A binder at this site on an RNA methyltransferase from Actinomycetota has to satisfy two kinds of chemistry at once. Methionines and aromatic rings offer greasy surface to cover, while the lysines and arginines among them need water or polar partners.

The target sequence is: MAYDEDLANRIRELLGSEPGVDEKRMFGGLAFLIYGNMSVAVSGQGGLLVRVRREDTDKLIERAHVSPMVMAGRETRGWLRVEAAGVRTKRQLHSWVNRGVGYARSLPPK

The starting binder, a nanobody (VHH), is: EVQLVESGGGVVQPGGSLRLSCAASGFTFDEYVMSWVRQAPGKGPEWVSSILPDGDLILYADSVKGRFTISRDNSKNTLYLQMNSLRPEDTALYYCARDIYRGGRFYFDYSSQGTLVTVSS

Co-folded model of the target and the binder:
């Protein structure tokens, strides 16, 4: 399964010359790393996986089109799925990308 | 060809420890979520633990939390399970599996043959 190339290109445009950015295939999709730490990822199903502070999870999942990432039937704190409808506009995508990048940049480099 | 080869099973007394290893080849190991699964005699498969490609997220089944530790060494393409404070109910065939993320969920697409862990006095 290929990842959503259009969404990936939109993210590349937003990140432009952001220092420390790498791309890596992960989860059957494409992850954007900030100095080795995952910030956001795209999959072939549309939408965005966003890394956030664990403490912010409960508040952020109350927003439209946002749910916790589910792995092995379990909701995870600090990892959000934002559906395609929640990143449709440039403003929406930019806001989520900035949040994921900001969190990843706050972590020790890998 | 994708290969997953596990080792480290055996017979231990209750309260004992074992460390399982799973050597991966035929794919880019650090791109995949890896999991441990066990199957006790007469039961269906039970998920034990999963770890993300870079190790940033680790999940455990409630039945093993606090006793088992999953880890990976991406430079050696190897997945590990450290099992401490083993109980008779941990007796099972343990195998490792590669997960893929599709449709918002993780599925196992390849698994190893399994190594038997027997916990008995």
């Amino acid at each position: 399964m290929a990842y959503d190339e259009d969404l990936a290109n939109r993210i590349r445009e937003l990140l432009g010359s952001e220092p420390g950015v790498d791309e890596k295939r992960m989860f059957g999709g494409l992850a954007f790393l900030i100095y080795g730490n995952m910030s956001v990822a795209v999959s072939g199903q549309g939408g965005l996986l966003v890394r956030v502070r664990r403490e912010d999870t409960d508040k952020l999942i109350e927003r439209a089109h946002v749910s916790p990432m589910v792995m092995a039937g379990r909701e995870t704190r600090g990892w959000l799925r934002v559906e395609a409808a929640g990143v449709r506009t440039k403003r929406q995508l930019h806001s989520w990308v900035n949040r994921g990048v900001g969190y990843a940049r706050s972590l020790p480099p890998k | 060809e994708v290969q997953l080869v596990e080792s480290g099973g055996g017979v231990v007394q209750p309260g004992g420890s074992l460390r399982l290893s799973c050597a991966a080849s035929g794919f880019t190991f650090d791109e995949y979520v890896m999991s441990w699964v066990r199957q006790a005699p007469g039961k269906g498969p039970e998920w034990v633990s999963s770890i993300l490609p870079d190790g940033d997220l680790i999940l455990y089944a409630d039945s093993v939390k606090g006793r088992f530790t999953i880890s990976r060494d991406n430079s050696k393409n190897t997945l590990y399970l450290q099992m401490n404070s083993l109980r008779p109910e941990d007796t099972a065939l343990y195998y490792c599996a590669r997960d893929i993320y599709r449709g918002g969920r993780f599925y196992f697409d390849y698994s190893s043959q399994g190594t038997l862990v027997t916990v008995s006095s």

All structures and binding effects here come from computation rather than experiment. Residues are numbered sequentially along each chain, not by an antibody scheme, and every mutation is in the binder.

At the start, the binder's Val33, Leu52 and Phe106 gather on the target's Phe27 and Met71, while its Asp30, Asp54, Asp56 and Asp62 form salt bridges. Each mutant is made from, and compared with, the best design so far, called the current lead.

Q: What does L57F, in the second binding loop (CDR2), do to the starting design?

A: The mutant ranks worse. Leu57 lies against the target's Met71, Thr76 and Trp79, and a rigid ring may fit there less easily. The mutant cannot be placed reliably, so this remains an inference.

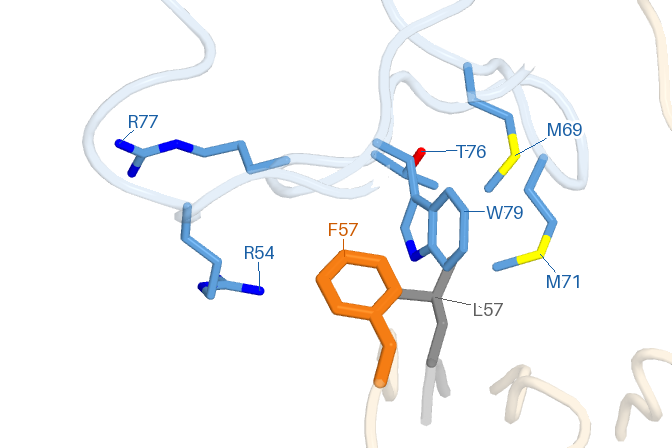
L57F near target Met71, Thr76 and Trp79, with the old side chain gray, the new one orange and target residues blue. These views use one predicted model apiece and draw its polar contacts as dashes; only those that persist from model to model count as bonds in the text.

Q: How does L57I fare at the same position?

A: It is expected to be a weaker binder, and its pose is uncertain. Isoleucine matches leucine in size and greasiness but branches closer to the backbone, which suggests that shape matters here.

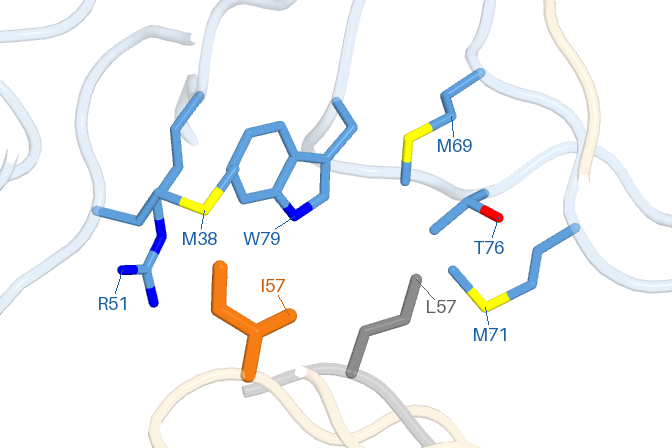
L57I beside target Met71, Thr76 and Trp79.

Q: What happens when L52R in CDR2 accompanies Y101M in CDR3?

A: The pair is predicted to destabilize the complex greatly. Leu52 nestles among the target's Phe27, Met71 and Trp79, and Tyr101 meets target Phe27 and Ser43. No dependable pose emerges, so burying a charge, removing a ring, or both could be responsible.

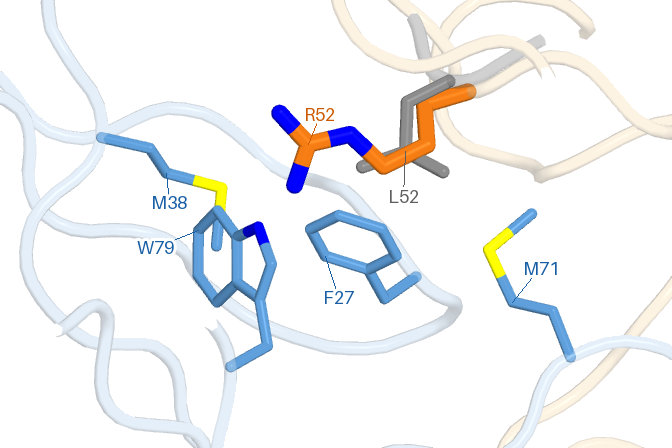
L52R among target Phe27, Met38, Met71 and Trp79.

Q: What follows from D54N, which removes a charge from CDR2?

A: This mutant ranks far better and becomes the current lead. Asp54 has a salt bridge to target Lys110. Asn54 instead rests on target Met26, hydrogen-bonds to the backbone of Gly36, and holds Lys110 through its own backbone. The binder's Asp56 gains a bond to the backbone of target Met38, although Leu59 leaves target Thr76. These close-fitting bonds are plausibly worth more than the charge pair.

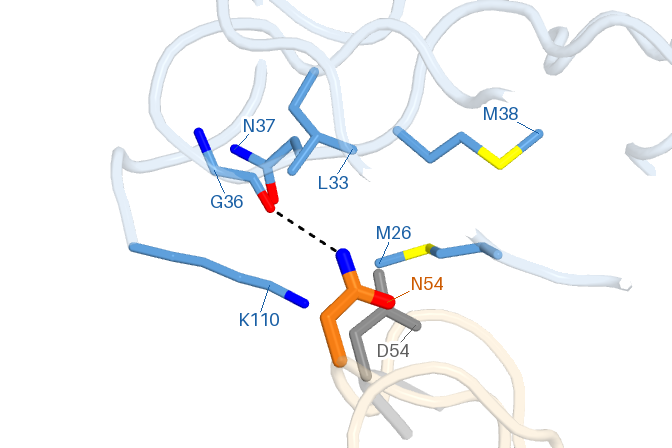
D54N with target Met26, Gly36, Met38 and Lys110.

Q: How do E31L in CDR1 and I100L in CDR3 act together?

A: By the model, the mutant is far less likely to bind, and it has no trustworthy placement. Glu31 leans on target Arg25 and shares a backbone hydrogen bond with Phe27, whereas Ile100 has no lasting target contact. Losing an acid beside arginine may hurt, but so may disturbing CDR3.

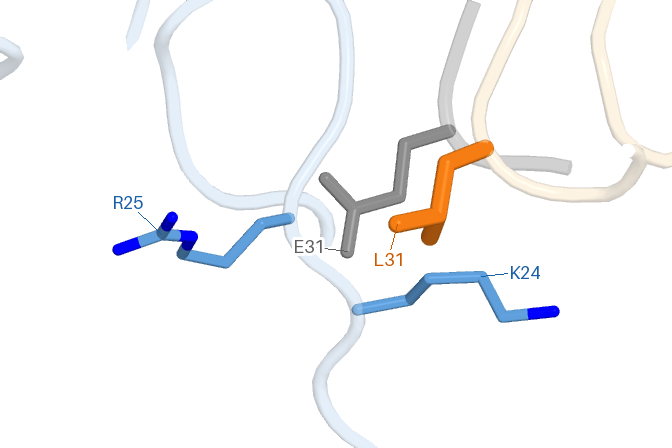
E31L next to target Lys24 and Arg25.

Q: What about D30E in CDR1 with R102K in CDR3, both preserving charge?

A: The ranking is essentially unchanged, and the current lead stays. Asp30 packs and forms a salt bridge with target Lys24, which Glu30 only grazes. Either residue at 102 just brushes target Gln45. That salt bridge appears to contribute little.

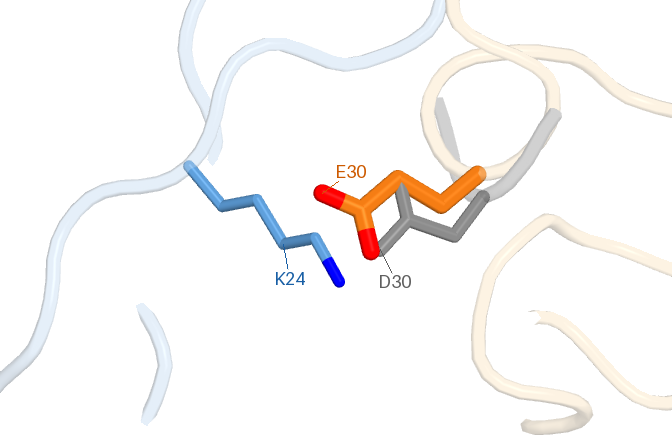
D30E beside target Lys24.

Q: What if L57F is combined with R102E?

A: A much weaker binder is expected. Phe57 keeps leucine's contacts with target Thr76 and Trp79 and adds the target's Arg54. Amid other shifts, the binder's Asn54 loses its backbone bond to target Lys110, and Asp56 slips off Trp79. The ring may displace CDR2, though the charge reversal could also matter, even with Glu102 hardly reaching target Gln45.

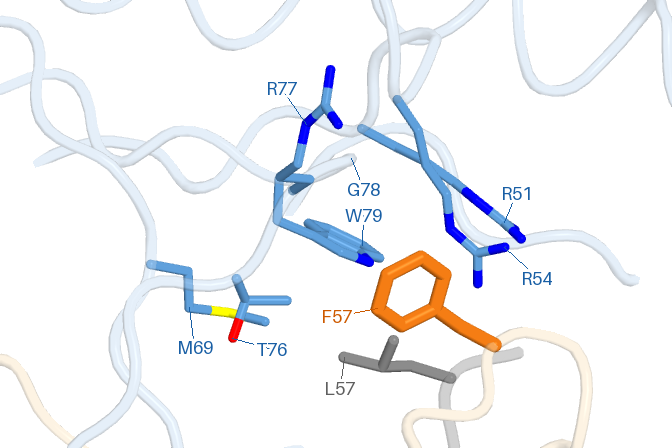
L57F with the target's Arg54, Thr76 and Trp79.

Q: What is the effect of N54D plus R102D?

A: The mutant ranks far worse. Asp54 recovers its salt bridge to target Lys110 but gives up asparagine's packing and hydrogen bonds, and Asp56 loses its bond to target Met38. Since this reverses D54N, position 54 is the likely cause. Asp102 stays at the fringe of target Gln45, and its share is unknown.

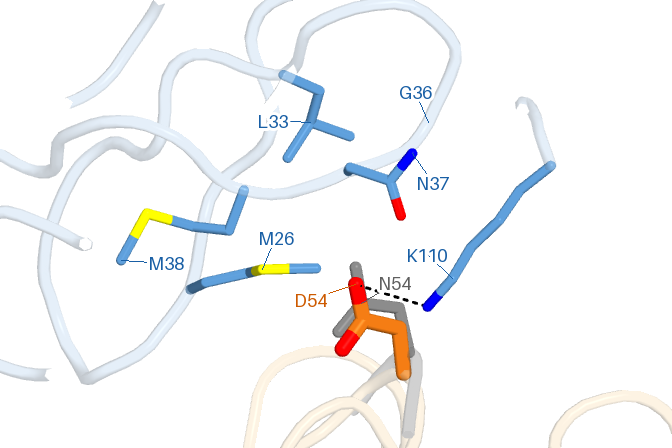
N54D near target Met26, Gly36 and Lys110.

Q: And N54R together with R105H in CDR3?

A: The pair is predicted to stabilize the complex, and both mutations enter the current lead. The binder's Arg54 retains the hydrogen bonds to target Gly36 and Lys110 and extends its packing from Met26 to Leu33 and Gly36. His105 rests on target Val70, as arginine does. The longer reach at 54 is a plausible explanation, but neither mutation is tested alone.

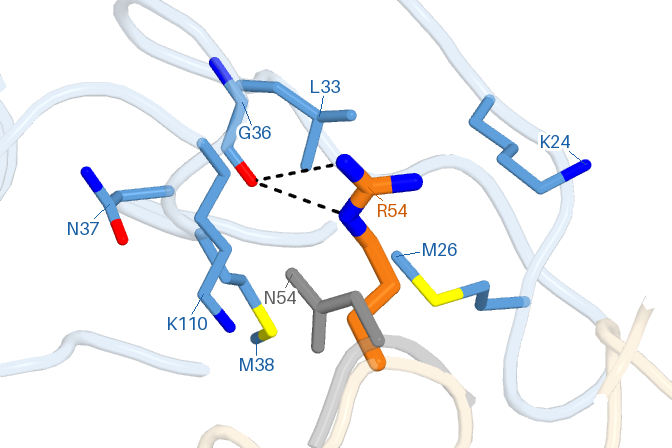
N54R with target Met26, Leu33, Gly36 and Lys110.

Q: What does H105L do?

A: The model makes binding far less likely. His105 contacts target Val70, but Leu105 finds no steady partner. The neighboring Phe106 loses its backbone hydrogen bond with Val70, while the binder's Ser50 and Tyr101 leave target Met71 and Ser43, respectively. Leucine may alter how CDR3 sits, so a greasy partner does not always call for a greasier side chain.

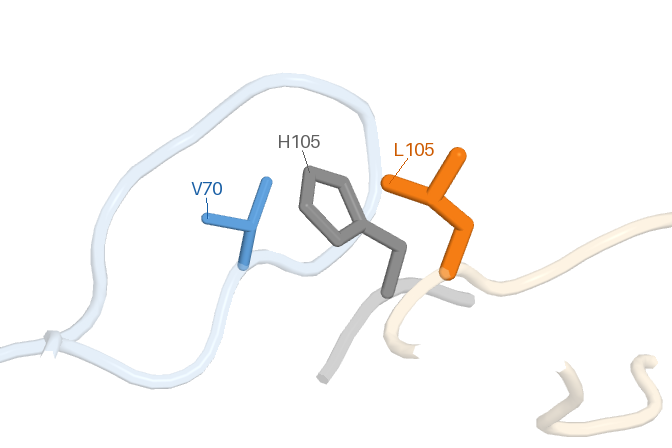
H105L beside target Val70.

Q: How does S50F, at the start of CDR2, fare with Y101F?

A: This mutant ranks far worse and cannot be positioned with confidence. Little Ser50 touches target Met71, where a ring might crowd the interface. Tyr101, against target Phe27 and Ser43, loses only its hydroxyl, yet the two effects cannot be separated.

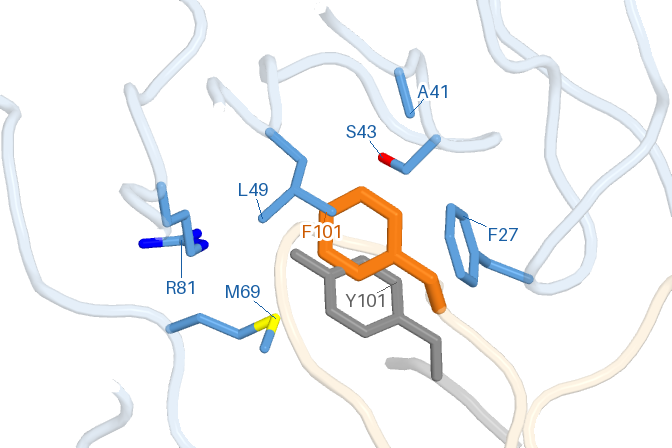
Y101F among target Phe27, Ser43, Leu49 and Met69.

Q: What comes of G103W, within CDR3?

A: It is predicted to destabilize the complex greatly. Gly103 skims target Gln45 and Arg81, whereas Trp103 covers Ser43, Leu49 and Arg81 and bonds to Gln45 through its backbone. Elsewhere, the binder's Tyr101 shifts from target Ser43 toward Val70 and Met71, Ser50 leaves Met71, and Asp56 loses its backbone bond to target Arg51. The added contacts do not explain the result, and the loop may need glycine's flexibility.

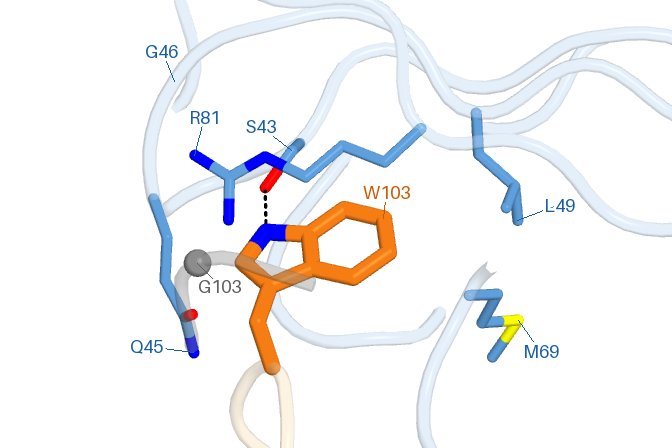
G103W with target Ser43, Gln45, Leu49 and Arg81.

Q: What about V33A in CDR1 alongside H105R?

A: A stronger binder is expected, and this becomes the current lead. Val33 presses on target Phe27 and Met71, while Ala33 scarcely reaches Met71. Position 105 keeps its contact with target Val70, and Tyr101 gains target Leu49 and Met69. A smaller residue at 33 may let CDR3 settle, although the restored arginine could also account for the gain.

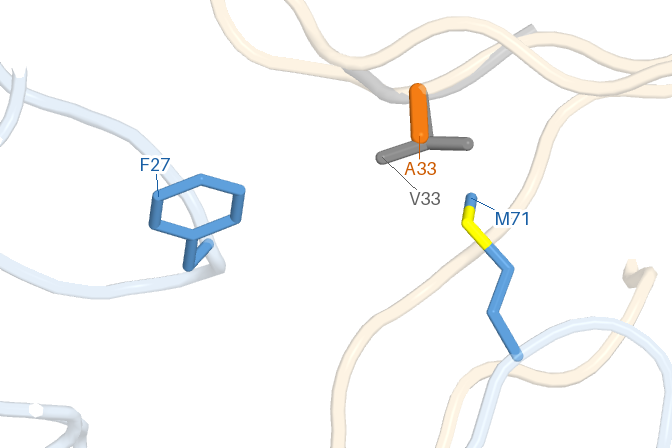
V33A beside target Phe27 and Met71.

Q: How does the complex respond to L52G?

A: The mutant is far less likely to bind, by the model, and its pose is unresolved. Glycine removes the side chain that spans target Phe27, Met71 and Trp79, probably leaving a gap. As the mutant containing L52R also suggests, this position seems to need nonpolar bulk.

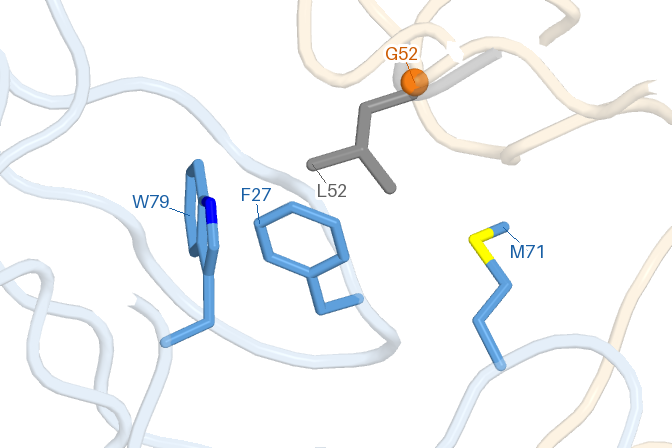
L52G, laid onto the earlier design's pose, with target Phe27, Met71 and Trp79.

Q: What happens with D30W in CDR1 and D56Q in CDR2?

A: The mutant ranks far worse, with no reliable pose. Asp30 pairs with target Lys24. Asp56 does much more, bridging to the target's Arg51 and Lys110, hydrogen-bonding to the Met38 backbone and lying against Trp79. Neutral glutamine cannot keep those salt bridges, which makes it the likelier culprit, though Trp30 may contribute.

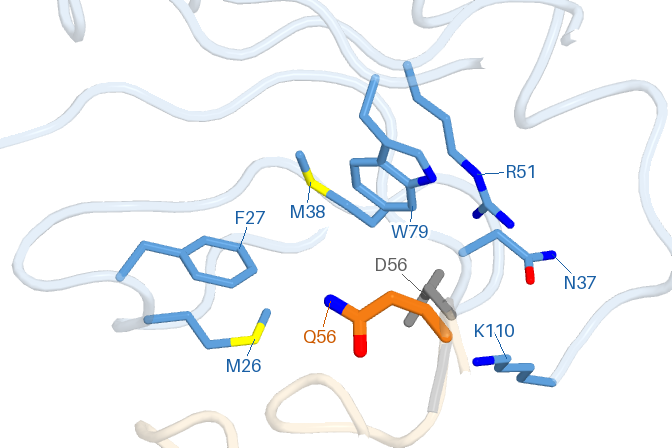
D56Q, laid onto the earlier design's pose, with target Met38, Arg51, Trp79 and Lys110.

Q: What do D30Y and D56W do at those positions?

A: A much weaker binder is expected, and its placement is uncertain. Both acids again disappear, and tryptophan may be too large for the space between target Arg51 and Lys110. The cost cannot be assigned to either mutation alone.

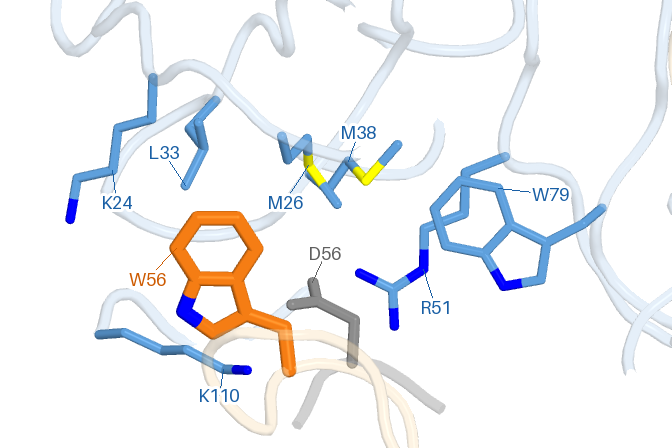
D56W near target Met38, Arg51, Trp79 and Lys110.

The best design overall differs from the start by V33A and D54R, ranks far better than it, and has a confidently predicted interface.

Its sequence is: EVQLVESGGGVVQPGGSLRLSCAASGFTFDEYAMSWVRQAPGKGPEWVSSILPRGDLILYADSVKGRFTISRDNSKNTLYLQMNSLRPEDTALYYCARDIYRGGRFYFDYSSQGTLVTVSS

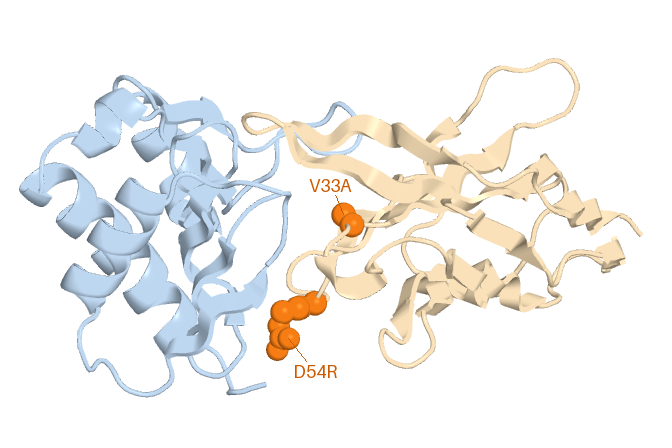
The final complex, with the target pale blue, the binder pale orange and side chains that differ from the start as orange spheres.

The predictions favor a binder that covers the target's Phe27, Met71 and Trp79 with well-fitted hydrophobic side chains: leucines at 52 and 57 and the rings of Tyr101 and Phe106, with small residues nearby at 33 and 50. Beside this patch, they favor Asp56 facing target Arg51 and Lys110. At binder position 54 they prefer asparagine or arginine, which can pack against target Met26 and bond to the Gly36 backbone. In CDR3, they favor glycine at 103 and arginine or histidine at 105, next to target Val70.

They argue against an acid at 54, a reshaped side chain at 57, glycine at 52, tryptophan at 103 and leucine at 105. Paired mutations also caution against a charge at 52, bulk at 50, and losing Glu31 or Asp56. On this surface, an extra salt bridge or a larger side chain seems useful only if the surrounding packing and backbone hydrogen bonds survive.